The target is a VRR-NUC domain-containing protein from Pseudomonadota: MRESKIEAYLVQRVKALGGEVRKVKWIGRNSAPDRIVMLPDNTFWAELKATGEKPTAAQIREHKRMRDMGQRVEVIDSIERIEELLG

The starting binder is a nanobody: QVQLQESGGGLVQAGGSLRLSCAASGSIDDDTNMGWYRQAPGKLRELVAAITFDGIPVYADSVKGRFTISRDNAKNTVYLQMNSLKAEDTAVYYCNALSIENDEEVDYWGQGTQVTVSS

Predicted complex (target, then binder):
Amino acid sequence: MRESKIEAYLVQRVKALGGEVRKVKWIGRNSAPDRIVMLPDNTFWAELKATGEKPTAAQIREHKRMRDMGQRVEVIDSIERIEELLG
Amino acid sequence: QVQLQESGGGLVQAGGSLRLSCAASGSIDDDTNMGWYRQAPGKLRELVAAITFDGIPVYADSVKGRFTISRDNAKNTVYLQMNSLKAEDTAVYYCNALSIENDEEVDYWGQGTQVTVSS
């Protein structure tokens, strides 16, 4: 499944829960996660990939820096993963 | 350019049913999800239901088990079957088409159709 289809599903699934979701880009820095998902008790940064694809080495390093600061960063490459995170 | 036209709204008694339709004119590709939002006076617009091109639905918790979304890709039309209607379902219902293209959300909106549920 293409990344864009998985991303569109995530956006609408979060909205169905009454949550907020925003596209993310760092200014002056690379490898930001694609989205932040905001729910009252379930907030996380989402890195979206096409089915079976993995984060790049640069993305893995950035995600580690974020997790070291207490941020929850999730890699999502399937609708099933979205249901695990939101279901 | 996509244009969306809703139909099927109206006045109905609580416990009743309505079926909304939304026809899209223009080009709808296989990355485009279609759905329904609603907005009551003084409230924020909220997602009611959406369906992927491949037929995978999502529903707001408040409508699960009562509403069913479906899609006819040959007609570029999405339907919302609304059963067991409640007063709190009273709102303007907006058809929506969403795709993610080049890292941007591309949204199209209908003009809305009023649904009024009387007790």

The site is a mostly helical face of the target, with A8, Y9, V11 and Q12 set among the basic residues R2, K5, R13, K15, K23 and R35. Numbering runs sequentially along each chain, not by an antibody scheme. All structures and outcomes here are computed rather than measured, and real binding may differ. Each round mutates the best design so far, called the reference. Mutated residues are always the binder's, and their contact partners are the target's.

Round 1 tests D30W in CDR1, and against the starting design the variant loses heavily on predicted affinity. D30 forms a salt bridge with target R2 and a backbone hydrogen bond to K5. With tryptophan, the binder cannot be placed reliably, so we can only infer that a bulky, neutral ring suits this basic patch poorly.

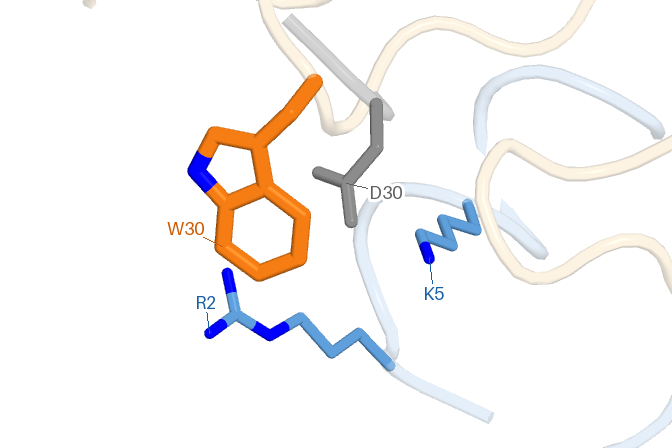
D30W beside target R2 and K5, with the old side chain in gray, the new one in orange and target residues in blue. Throughout, dashed lines are the polar contacts of just the one model drawn; the discussion ignores those that don't recur across predictions.

In round 2, as a result of E105D in CDR3, predicted affinity increases. The shorter acid keeps the salt bridge to target R35 but no longer lies against that residue. Elsewhere, some packing is traded, and new hydrogen bonds involving backbone atoms join binder N33 to target A8 and binder I56 to target Q12. The shorter link may let the binder settle differently. This variant becomes the reference.

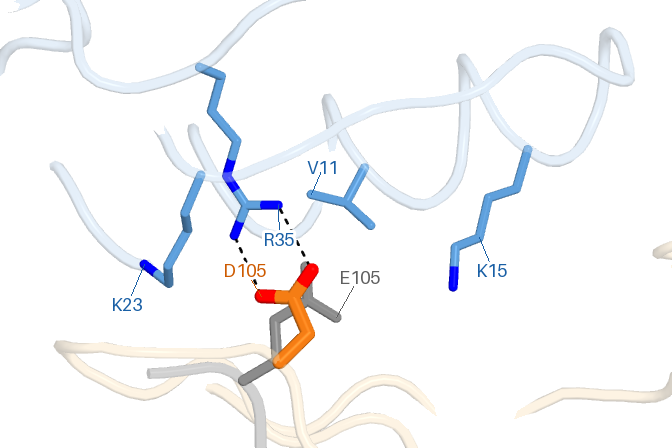
E105D with target V11, K15, K23 and R35.

For D54L in CDR2, round 3, the predicted binding verdict is strongly unfavorable. D54 rests against target K5 and pairs with its charge, whereas leucine contacts M1 instead. Binder L47 also loses its packing with target K15, and binder V58 with Y9. The missing charge pair and these wider changes probably both contribute.

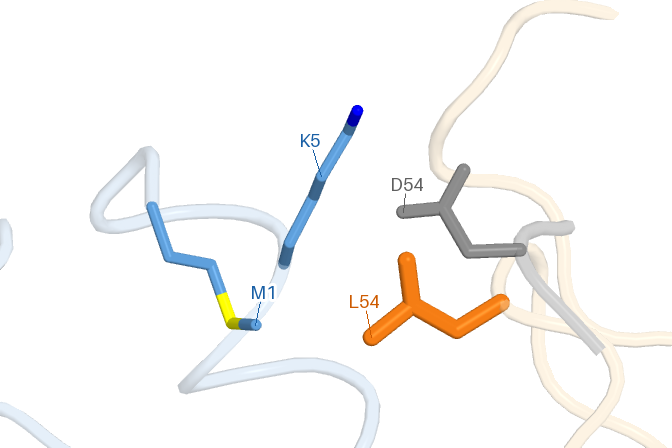
D54L with target M1 and K5.

Engineered into the reference in round 4, the CDR1 mutation N33L greatly loosens predicted binding. Leucine touches target A8 and Q12, but its side chain cannot replace the asparagine's hydrogen bond to the A8 backbone. The two residues are similar in size, which suggests that the polar amide is what matters.

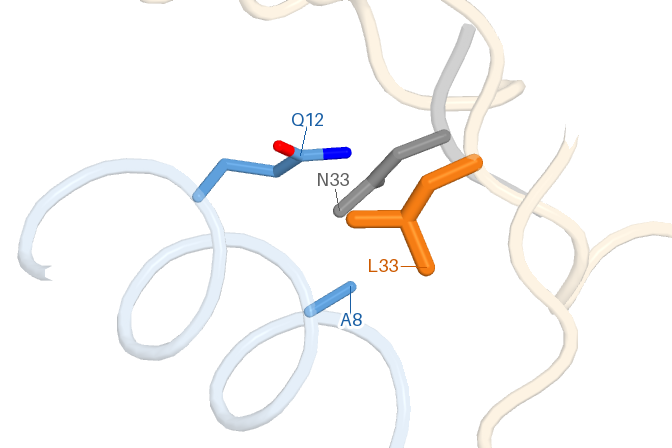
N33L with target A8 and Q12.

Round 5 tries P57I in CDR2, which falls far behind the reference on modelled affinity. P57 only grazes target Y9 and Q12, and the variant yields no trustworthy pose, so contacts do not explain the loss. Proline restricts the backbone and may hold its neighbors in position.

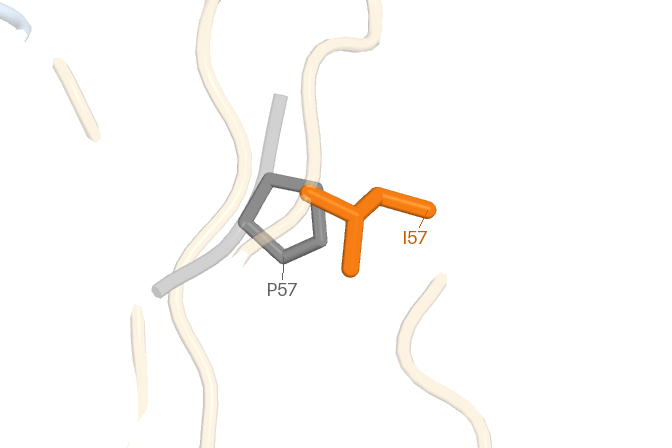
P57I in the binder's CDR2.

Round 6 combines D31A in CDR1 with D54P in CDR2, and predicted affinity decreases. Alanine gives up a salt bridge to target R2 and a hydrogen bond to S4, and merely brushes S4 and A8. Proline gives up the K5 salt bridge and finds no lasting partner. Both remove an acid facing a basic residue, but their separate costs are unknown.

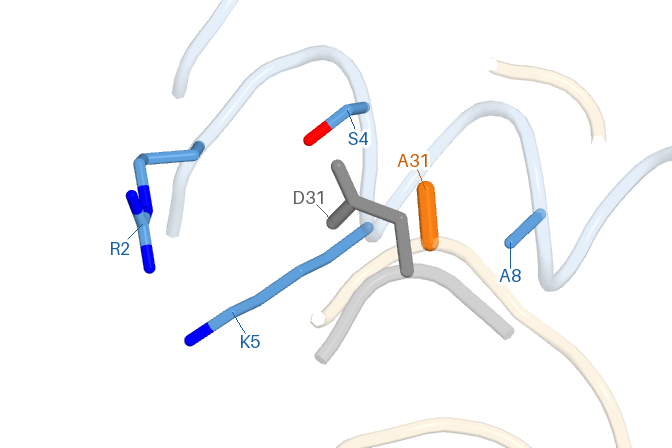
D31A with target R2, S4, K5 and A8.

Looking at Y59V in CDR2, round 7, the computed binding verdict is unfavorable. Tyrosine only skims target A16, and valine makes no consistent contact. Binder K64 also moves away from the like charge of target R13, which should help if anything. The contacts leave this result unexplained.

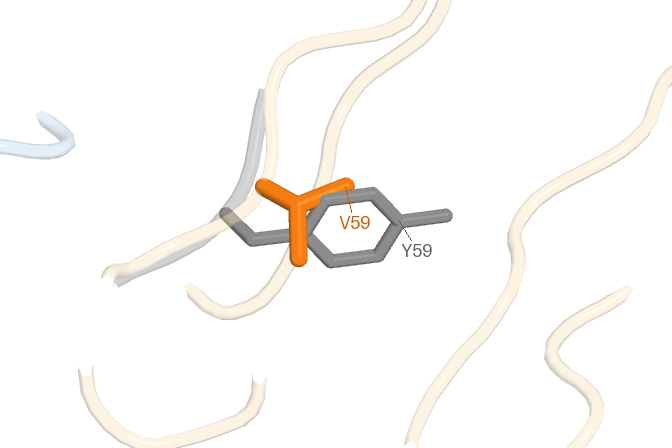
Y59V in the binder's CDR2.

In round 8, the D30E mutation roughly preserves predicted binding. In the reference, D30 pairs with both target R2 and K5, while the longer glutamate pairs with R2 alone. An acid that reaches R2 seems sufficient here. With no clear gain, D30 stays.

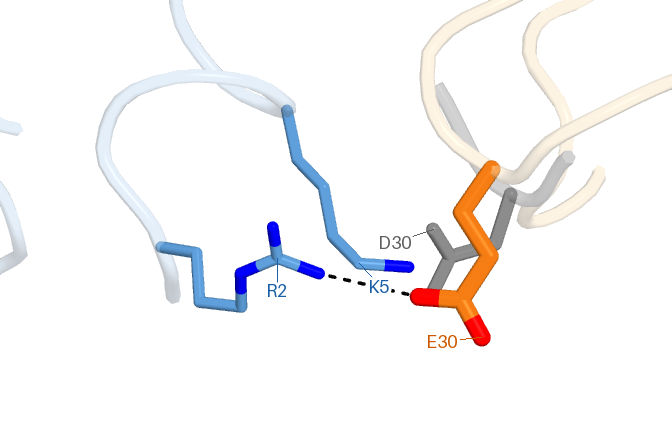
D30E with target R2 and K5.

Against the reference, the D105W variant of round 9 loses on predicted affinity. Tryptophan trades the salt bridge to target R35 for a hydrogen bond to E7 and packing across E7, A8 and V11. Binder D103 also gains links to target K23 and R35. The added contact apparently does not repay the lost charge pair.

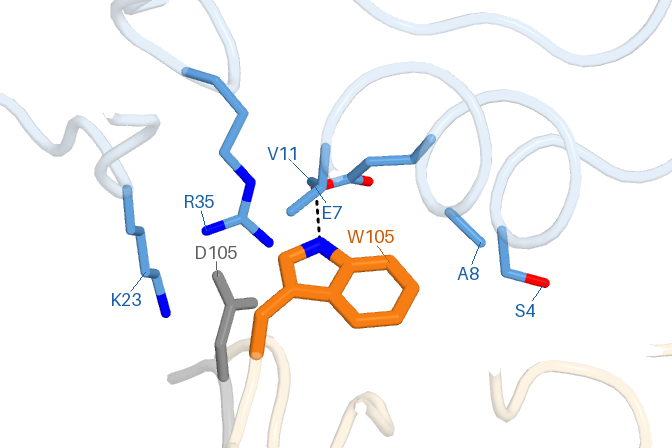
D105W with target S4, E7, A8, V11, K23 and R35.

With D105L in round 10, expected affinity decreases. Leucine lies against target E7, V11 and R35 but cannot pair with the arginine's charge, and a new salt bridge from binder E104 to target K23 does not rescue it. Hydrophobic residues of different shapes both trail aspartate, suggesting that this position calls for an acid.

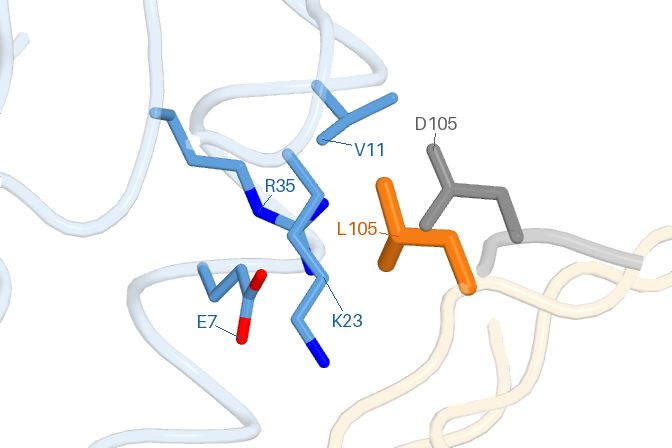
D105L with target E7, V11, K23 and R35.

Round 11 turns to L98F in CDR3, and the predicted binding verdict is strongly favorable. Leucine hardly reaches target V11 and K15, whereas phenylalanine sits against A8, V11 and Q12. Binder L47 also gains contact with target Q12. The larger nonpolar ring plausibly covers this part of the helix well enough to outweigh losing the hydrogen bonds gained in round 2. The reference now carries E105D and L98F.

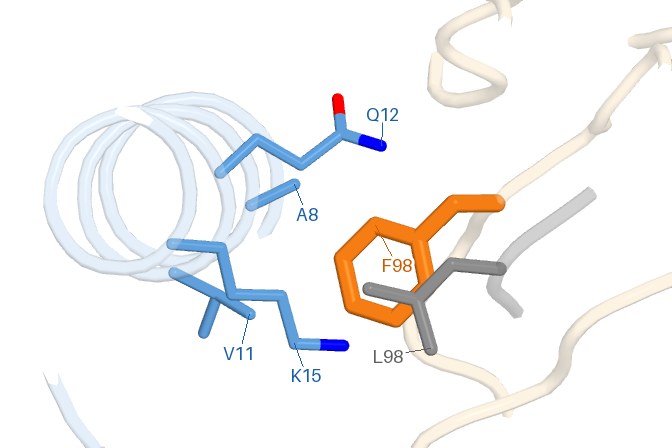
L98F with target A8, V11, Q12 and K15.

Built into this reference in round 12, Y59T leaves modelled binding about the same and is not kept. Threonine, like tyrosine, just brushes target A16, and binder D103 gains packing with target K23. The contrast with valine could reflect the hydroxyl group, but the reference has also changed since round 7.

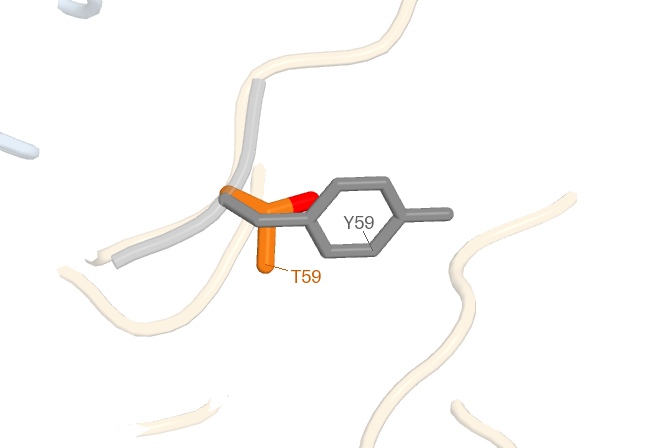
Y59T in the binder's CDR2.

In round 13, the CDR3 variant D103Q roughly ties with the reference on predicted affinity. D103 forms salt bridges with target K23 and K25, while glutamine retains only a faint contact with K23. These charge pairs evidently add little, perhaps because water competes for them. The reference keeps D103.

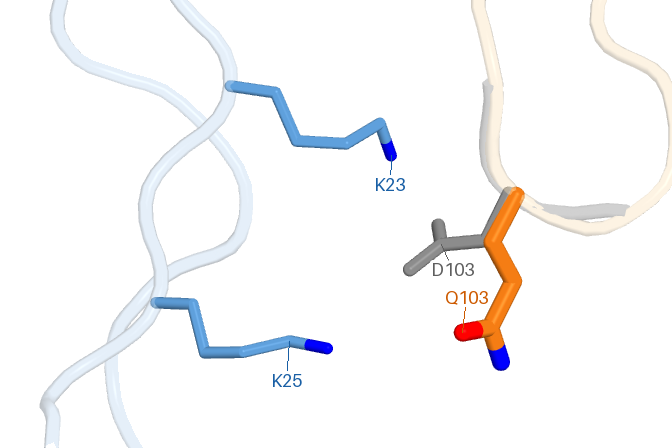
D103Q with target K23 and K25.

As a result of F98Y in round 14, predicted affinity drops sharply. The ring's contacts shift from target A8, V11 and Q12 to V11 and K15. Binder N33 and L47 lose their hold on target Q12, although the hydrogen bonds from round 2 return. Tyrosine adds only a hydroxyl, so the spot that phenylalanine occupies probably has no room or no partner for one.

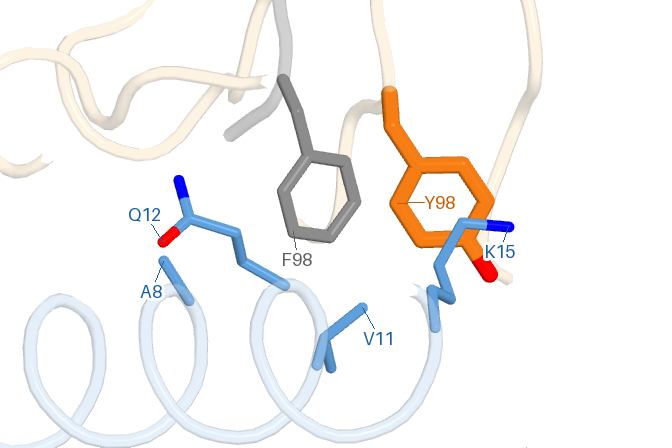
F98Y with target A8, V11, Q12 and K15.

For Y59S in round 15, the computed binding verdict is neutral, and Y59 stays. Serine keeps the same marginal contact with target A16. In this reference, at least, the aromatic ring seems dispensable.

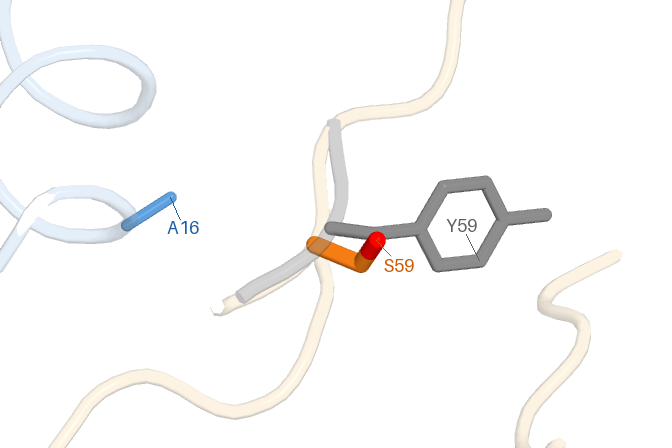
Y59S with target A16.

Introduced together in round 16, the CDR2 mutations D54E and V58I tighten predicted binding. Glutamate keeps the salt bridge to target K5 and adds packing against it. Isoleucine meets target Y9, Q12 and R13, as valine does, while binder A50 loses contact with Q12. Each mutation adds a carbon while keeping its chemistry, which may improve the fit, but neither is tested alone. Both are carried forward.

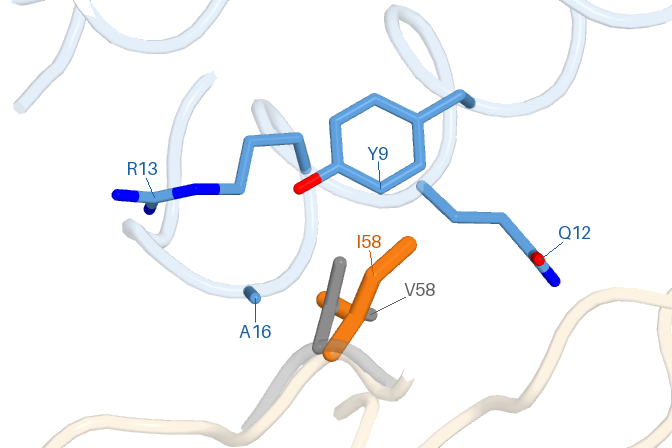
V58I with target Y9, Q12, R13 and A16.

The best design overall carries D54E, V58I, L98F and E105D: QVQLQESGGGLVQAGGSLRLSCAASGSIDDDTNMGWYRQAPGKLRELVAAITFEGIPIYADSVKGRFTISRDNAKNTVYLQMNSLKAEDTAVYYCNAFSIENDEDVDYWGQGTQVTVSS

Its interface is modelled with confidence, and it is predicted to bind far better than the starting nanobody.

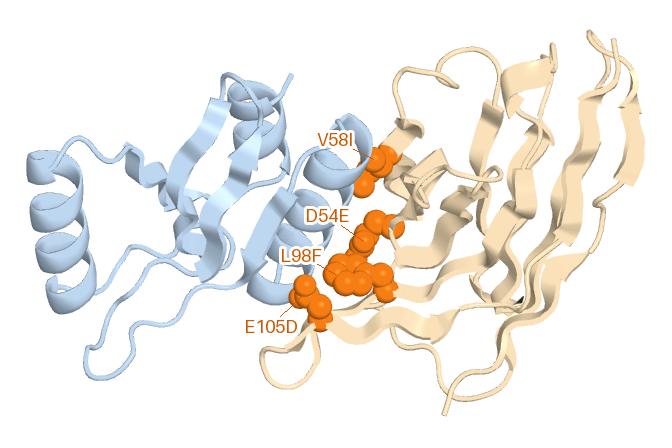
The whole final complex, with the target in pale blue, the binder in pale orange and the side chains that differ from the start as orange spheres.

The predictions favor a binder that covers the target helix with nonpolar side chains and meets the surrounding basic residues with acids. On the helix, the largest gain comes from phenylalanine at binder position 98, over target A8, V11 and Q12. Binder N33 supplies an amide that hydrogen bonds to target Q12, and binder I58 lies along target Y9, Q12 and R13. Binder L47 and I100 add further packing, though neither is varied.

Around this core, the favored acids are aspartate or glutamate at binder position 30 for target R2, an acid at 54 for K5, and the short aspartate at 105 for R35. Binder D31 also pairs with R2, but its worth is not isolated, and E54 and I58 are supported only as a pair. Position 103 tolerates glutamine, and with F98 present, position 59 tolerates serine or threonine.

The predictions argue against hydrophobic replacements for the acids at binder positions 30, 54 and 105, and against leucine at 33, isoleucine in place of P57, valine at 59 and tyrosine at 98. On this target, they favor keeping each contact's chemical character while adjusting the side chain's size.